Designing a helical minibinder for a phage gp6-like head-tail connector protein

The chemical problem at this site is that greasy and charged groups sit close together. The target, a phage gp6-like head-tail connector protein, presents helices bearing tryptophan, leucines and methionine, interspersed with arginines and flanked by loops containing acids and glutamines. A binder has to cover the hydrophobic patches without leaving buried polar groups short of partners.

Target sequence: MIVPLADLKVHLRVDHDAEDWLITNIGLAAELRVRNWIGRPIYAAAEDLPPATDPRYNRYQMVADEAIIVAIMQLADRMYQQRSGEGDSQGDAVPPRTVRDLLSGYRVFFPAPEAGEGW

Starting binder, 75 residues in three helices: SEAERARNIAEFARRLESKSRSHKRELLAAFEEMVAYIREQERLGLFSGEEREFYRDVKEIQEGMIAALRRSLAQ

Co-folded model of the target and the binder:
Amino acid sequence: MIVPLADLKVHLRVDHDAEDWLITNIGLAAELRVRNWIGRPIYAAAEDLPPATDPRYNRYQMVADEAIIVAIMQLADRMYQQRSGEGDSQGDAVPPRTVRDLLSGYRVFFPAPEAGEGW
Amino acid sequence: SEAERARNIAEFARRLESKSRSHKRELLAAFEEMVAYIREQERLGLFSGEEREFYRDVKEIQEGMIAALRRSLAQ
């Protein structure tokens, strides 16, 4: 997880353990949505980055910075807590505008490098 | 544990009663994406032994939450 459960609980203002699995699953789903939106794998720290010999290696892989962390936390908060008025005509898989604004500079324009390039 | 996971799914299902239909569909899409991701990682053998067990548990919870969401949206 990029944002640990303890940090998610602080952000969500949860002070009990009754929902730890729910919050963990929400955090992981938020992380994946950010990953899918920017088109690149994200890791919590540099030591988590796979080496070039690892089948998970991606030349656009990155370590999460503050903007990524804030985006994950905002998505997790939206998923955990009922928020009215943000019903989005953009589609169910599209992050909210505030999240998209945070992520705009991180998006990859090209497909992952695993495609055969030969030359 | 399994009991903790079941308790969390039940709490999530109870909280769906107050959520808008649009919010429920957004959650459903997010959890379906996560399950699809986990299944692909399993198919490609990309999880370690510990990761495999952890994400199997995550997938089970996500599938329970998906089922709850589908039931709620069908009403």
């Amino acid at each position: 997880m990029i944002v640990p459960l303890a940090d998610l609980k602080v952000h969500l203002r949860v002070d009990h353990d009754a929902e730890d699995w729910l919050i963990t699953n929400i955090g992981l789903a938020a992380e994946l949505r950010v990953r899918n939106w920017i088109g690149r794998p994200i890791y919590a720290a540099a030591e988590d980055l796979p080496p070039a010999t690892d089948p998970r290696y991606n030349r656009y892989q990155m370590v999460a910075d503050e903007a990524i962390i804030v985006a994950i936390m905002q998505l997790a908060d939206r998923m955990y807590q009922q928020r009215s008025g943000e019903g989005d005509s953009q589609g169910d898989a599209v992050p909210p505008r505030t999240v998209r604004d945070l992520l705009s500079g991180y998006r990859v324009f090209f497909p992952a490098p695993e495609a055969g390039e030969g030359w | 544990s399994e009991a903790e996971r079941a308790r969390n799914i039940a709490e999530f299902a109870r909280r769906l009663e107050s959520k808008s239909r649009s919010h429920k569909r957004e959650l459903l899409a997010a959890f379906e994406e996560m399950v699809a991701y986990i299944r692909e990682q399993e198919r490609l053998g990309l999880f370690s032994g510990e990761e495999r067990e952890f994400y199997r548990d995550v997938k089970e919870i996500q599938e329970g939450m998906i089922a709850a969401l589908r039931r709620s949206l069908a009403q």

All the structures and binding changes here come from computation, and none has been measured. Swaps always refer to the binder, and each variant is compared with the parent, meaning the best design up to that point.

The first swap is A29→K in helix 2, where the alanine rests against target D92. Basically, it pushes predicted binding upward, and this variant becomes the parent. The lysine still packs on D92, while binder L27 picks up target I26. A positive charge near an aspartate may help, though no salt bridge appears.

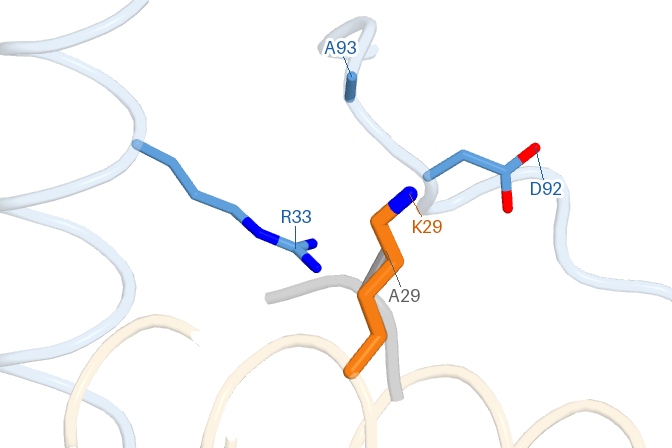
A29→K with target R33, D92 and A93; close-ups show the old side chain in gray, the new one in orange and target residues in blue. The close-ups each come from a single predicted structure, whose polar contacts are dashed; a bond that most other predictions lack is treated as absent in the text.

Next door, A30→P replaces an alanine that only grazes target A29, R33 and M79. The variant is predicted to be a far worse binder than the parent, with no reliable docked arrangement. Proline lacks a backbone NH and probably distorts helix 2.

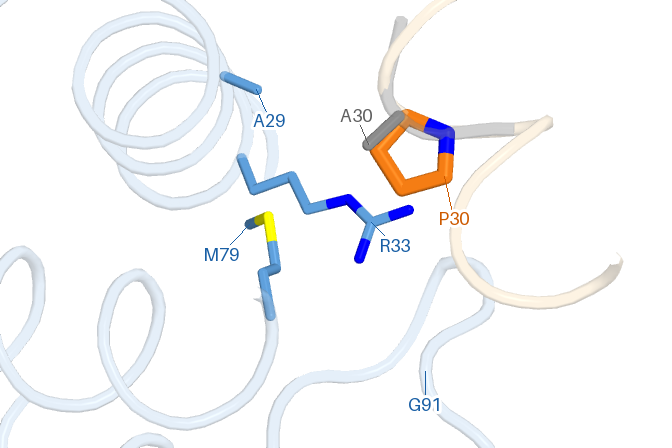
A30→P laid onto the parent's pose, with target A29, R33, M79 and G91.

E4→A comes paired with L27→F. E4 in helix 1 brushes target W21, and L27 in helix 2 sits on target I26 and M79. This variant is predicted to show much weaker binding than the parent. Both new residues keep the old contacts, but binder F31 loses target L22 and I26. The larger ring may displace its neighbor, although either swap could be responsible.

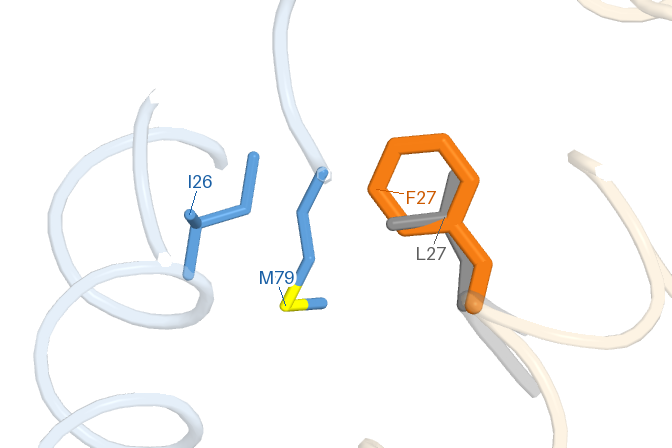
L27→F with target I26 and M79.

L27→T changes that same leucine, together with Y55→R in helix 3, where the tyrosine lies on target L28. Introducing the pair is expected to lower binding sharply, and the model cannot place the binder with confidence. Both swaps make a hydrophobic contact more polar, so either is a plausible cause.

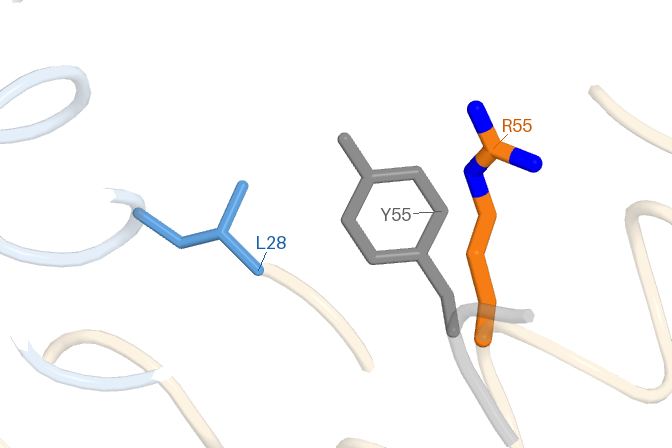
Y55→R laid onto the parent's pose, with target L28.

A30→V and V58→F enlarge the lightly touching alanine of helix 2 and a helix 3 valine that packs against target L28. The variant is predicted to leave the binder far less able to bind, and its placement is uncertain. Crowding at either position could keep the helices from seating.

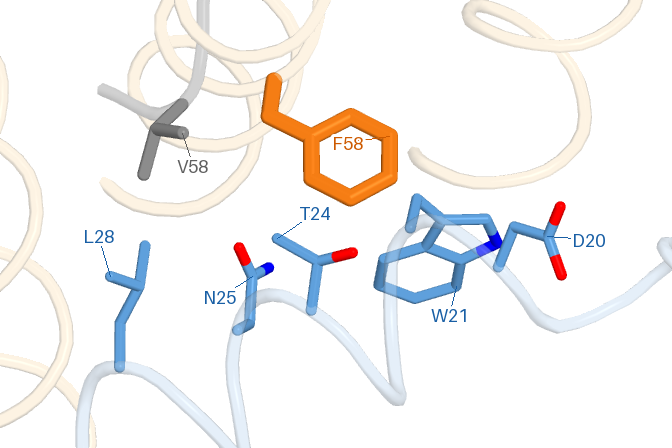
V58→F with target D20, W21, T24, N25 and L28.

Now take E11→D with E26→K. E11 in helix 1 skims target A18, while E26 in helix 2 salt-bridges to target R33, hydrogen-bonds to Q82 and touches S89. Basically, the pair pushes predicted binding steeply downward, leaving no trustworthy pose. Reversing a charge beside an arginine is the likelier cause, though it is not tested alone.

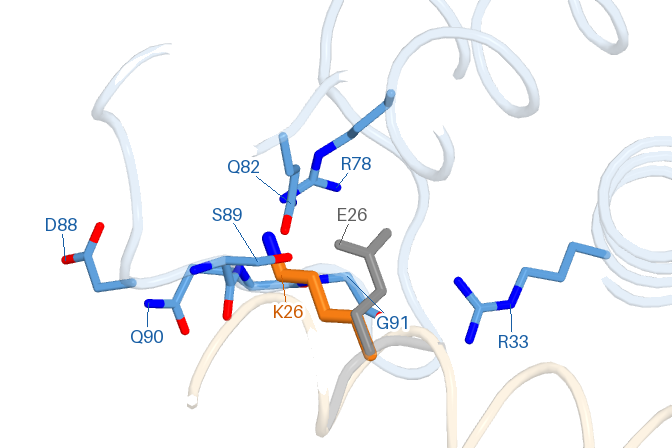
E26→K laid onto the parent's pose, with target R33, R78, Q82, D88, S89, Q90 and G91.

K29→A restores the alanine facing target D92, and M34→R replaces a helix 2 methionine lying across target L28 and L32. In the model, this is a much poorer binder than the parent, without a dependable docking. The starting design docks with that alanine, so suspicion falls on forcing a charge between leucines.

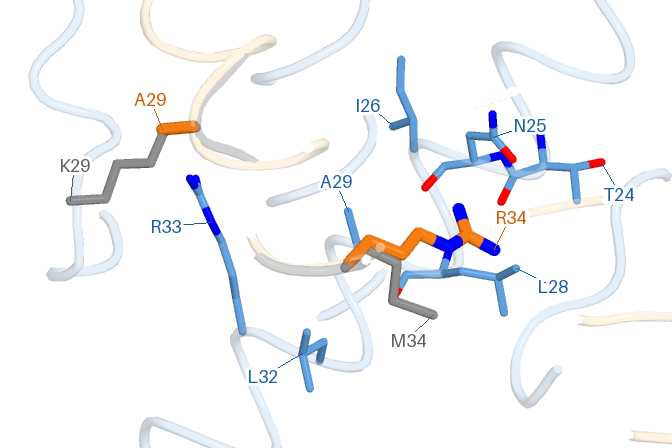
M34→R and K29→A laid onto the parent's pose, with target T24, N25, I26, L28, A29, L32 and R33.

E4→W and V58→S alter the glutamate at the edge of target W21 and the valine on target L28. The variant is expected to bind far more weakly, and no convincing complex emerges. Serine would give up hydrophobic coverage of L28, but the tryptophan's effect cannot be separated out.

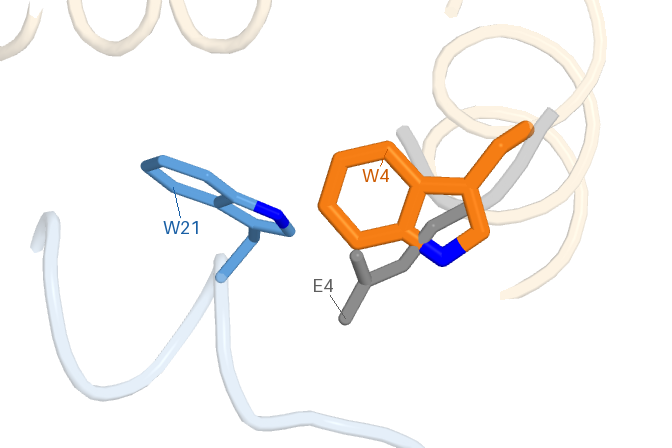
E4→W laid onto the parent's pose, with target W21.

S20→D changes a loop residue with no lasting target contact. Its companion, H23→R in helix 2, replaces a histidine that hydrogen-bonds to the target M79 backbone and packs on Q81 and Q82. Introducing both is predicted to cut binding heavily, with the pose left unresolved. Arginine may be too long for that backbone bond, or aspartate may disturb the loop.

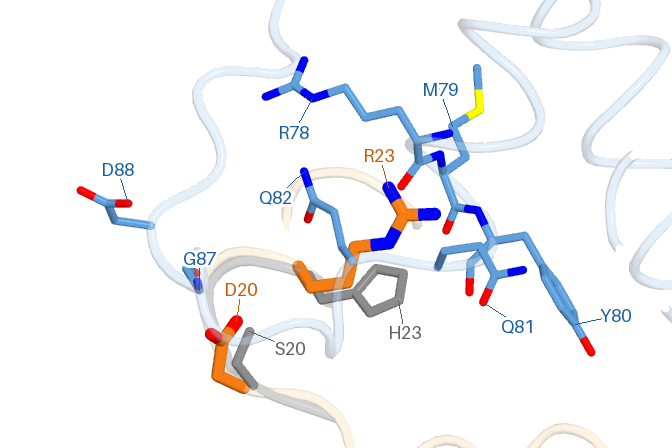
H23→R and S20→D laid onto the parent's pose, with target R78, M79, Y80, Q81, Q82, G87 and D88.

E4→R changes only the glutamate that brushes target W21. It is expected to leave the binder much less able to bind, and no credible pose is found. So faint a contact does not explain this. It also means the earlier pairs involving E4 cannot safely be blamed on their other swap.

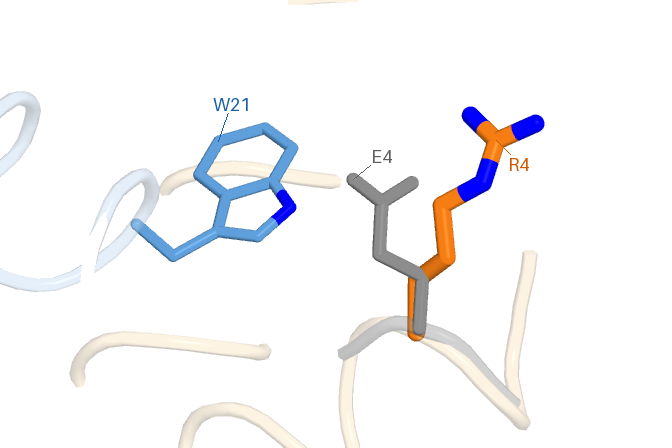
E4→R laid onto the parent's pose, with target W21.

N8→I, in helix 1, replaces an asparagine that packs on target W21 and hydrogen-bonds to the backbone of D20 and W21. Basically, it pushes computed binding downward. Isoleucine keeps the packing, but the binder shifts, and its R5 and M65 leave W21. Losing the amide's hydrogen bonds probably costs more than the added grease returns.

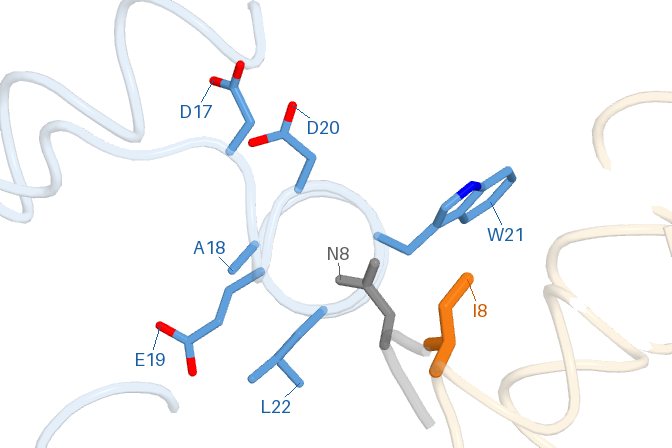
N8→I with target D17, A18, E19, D20, W21 and L22.

L27→K is a single swap of the leucine on target I26 and M79. The variant is a far worse predicted binder than the parent and has no settled pose. Burying a charge there is probably costly. With the phenylalanine and threonine variants, this suggests a need for both hydrophobicity and leucine's shape, though only lysine is tested alone.

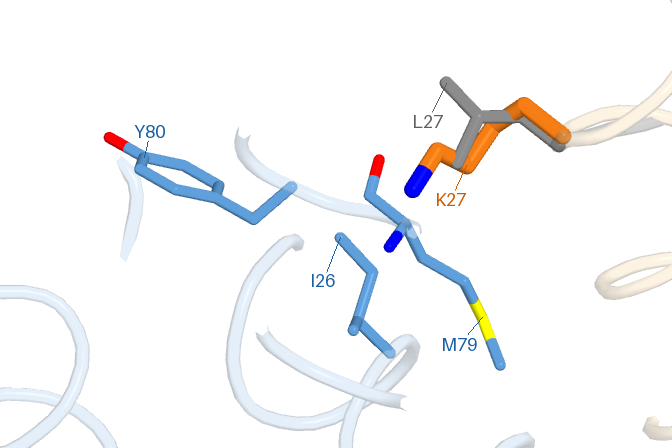
L27→K laid onto the parent's pose, with target I26, M79 and Y80.

L46→I changes a leucine in the loop after helix 2 that leans on target P55 and R56. This variant is predicted to show weaker binding than the parent. Isoleucine holds R56 but loses P55, and the salt bridge from binder E33 to target R33 disappears. Branching closer to the backbone may shorten its reach.

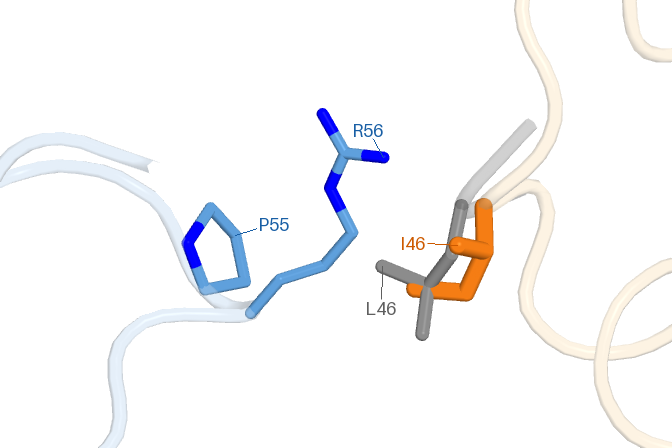
L46→I with target P55 and R56.

R15→H, in helix 1, replaces an arginine that packs against target E19 and salt-bridges to it. Introducing it is expected to lower binding greatly. The histidine instead touches and hydrogen-bonds to target Q82, the pose moves, and binder E11 ends up near E19, acid against acid. A short, mostly neutral ring apparently cannot stand in for the arginine.

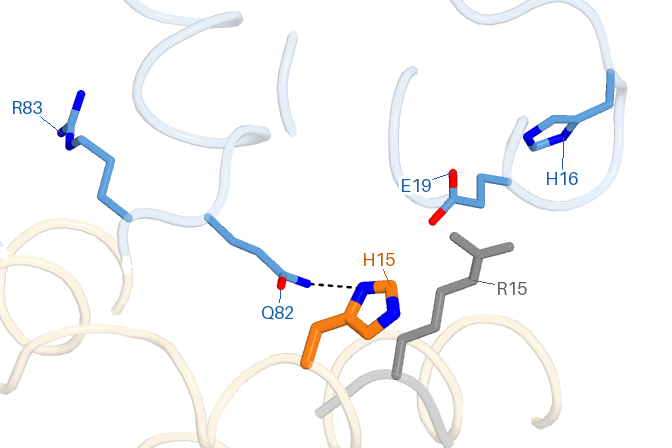
R15→H with target H16, E19, Q82 and R83.

M34→L arrives with I61→D. The methionine covers target L28 and L32, and the helix 3 isoleucine packs on target W21. The variant is predicted to leave the binder better able to bind, and both swaps carry forward in the new parent. Leucine adds target A29, while aspartate stays on W21 and hydrogen-bonds to target N25. The binder also shifts: its I9 and F12 reach W21, and its N8 gives up the backbone bonds. Snugger packing and the new polar contact could each contribute.

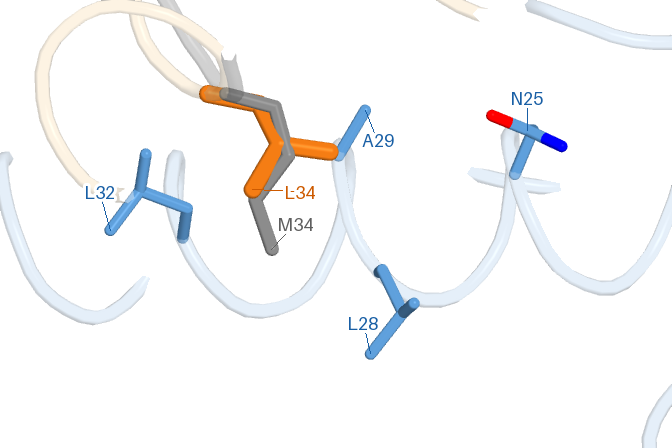
M34→L with target N25, L28, A29 and L32.

E26→H and F54→N replace a glutamate now salt-bridged to target R78 and a helix 3 phenylalanine on target T24 and L28. Basically, they push modelled binding far downward. Histidine merely packs on R78, asparagine makes no steady contact, and binder E51 loses its salt bridge to target R56. Lost charge pairing and lost hydrophobic cover are both reasonable explanations.

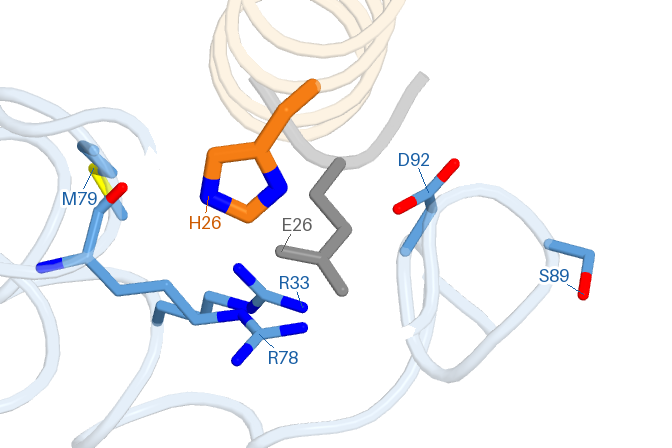
E26→H with target R33, R78, M79, S89 and D92.

F47→Q changes a loop residue that grazes target R56, alongside V58→Y at the valine on target L28. The prediction is a much worse binder than the parent. Glutamine loses touch with the target. Tyrosine reaches target T24 and L28, but binder F54 comes off T24 and Y55 off L28. The big ring may crowd out its neighbors, though the loop swap could matter too.

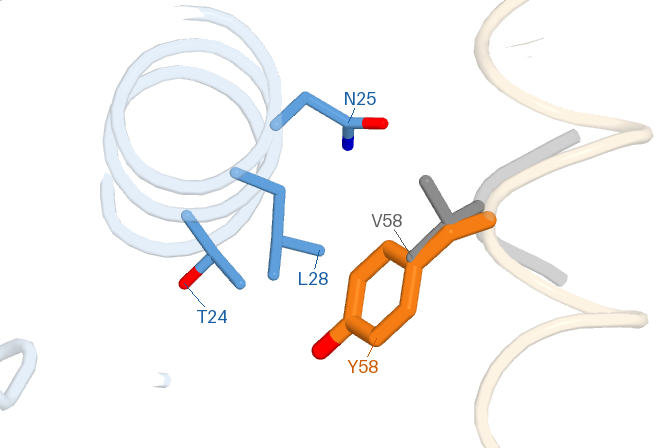
V58→Y with target T24, N25 and L28.

R15→F comes with E33→I in helix 2. R15 now salt-bridges to target E19, packs on L22 and Q82, and hydrogen-bonds to the Y80 backbone; E33 pairs with target R33. The variant is expected to bind more weakly than the parent. Phenylalanine packs on target L22 and Y80, and isoleucine on target L32, while binder E26 picks up R33. The new hydrophobic contacts seem not to repay the polar ones surrendered.

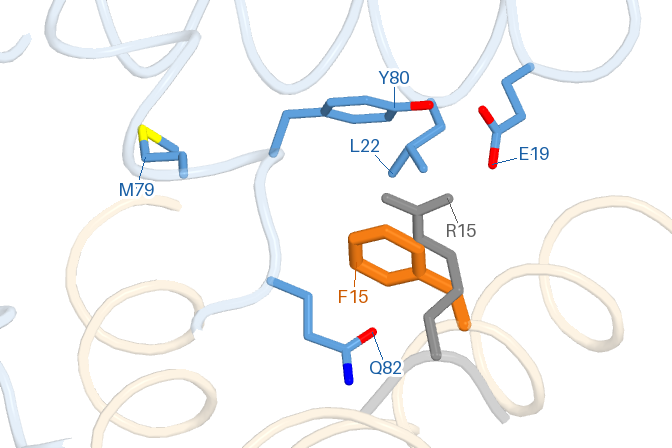
R15→F with target E19, L22, M79, Y80 and Q82.

K29→S replaces the lysine resting on target D92, and E63→L changes a helix 3 residue with no steady target contact. Introducing the pair is predicted to raise binding, so both are kept. Serine stays against D92 and hydrogen-bonds to target R33, while binder R25 gains a salt bridge to D92. The smaller residue may make room for that arginine. L63 still makes no steady contact, but an indirect contribution cannot be excluded.

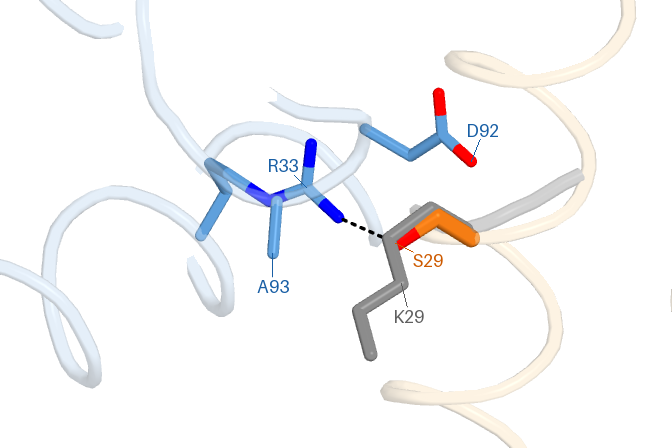
K29→S with target R33, D92 and A93.

That variant is the best overall, with a confidently modelled interface and far better predicted binding than the start. Its net changes are A29→S, M34→L, I61→D and E63→L.

Final sequence: SEAERARNIAEFARRLESKSRSHKRELLSAFEELVAYIREQERLGLFSGEEREFYRDVKEDQLGMIAALRRSLAQ

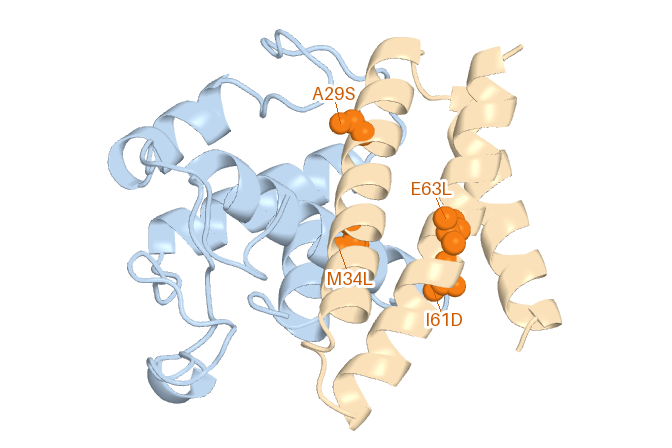
The final complex, with the target in pale blue, the binder in pale orange and side chains that differ from the start as orange spheres.

For this target, the predictions favor a closely fitted hydrophobic center. Binder L27 sits on target M79, L34 spans target L28, A29 and L32, and binder F54, Y55 and V58 also cover L28. Moderate aliphatic side chains suit positions 27, 34 and 58, while L46 reaches out to target P55. Around target W21 and N25, they favor a mixture: packing from binder I9, F12 and M65, with hydrogen bonds from N8, D61 and Q62.

At the rim they favor complementary charges, with binder R15 against target E19, binder E26 and E33 against target R78 and R33, and binder R25 against target D92. A small polar residue fits position 29, and H23 supplies a bond to the target backbone. They disfavor charges at 27 or 34, proline or extra bulk at 30, aromatics at 58 and removal of the rim's salt bridges, although several of these lessons rest on paired swaps. They also favor keeping E4, for reasons its contacts do not reveal.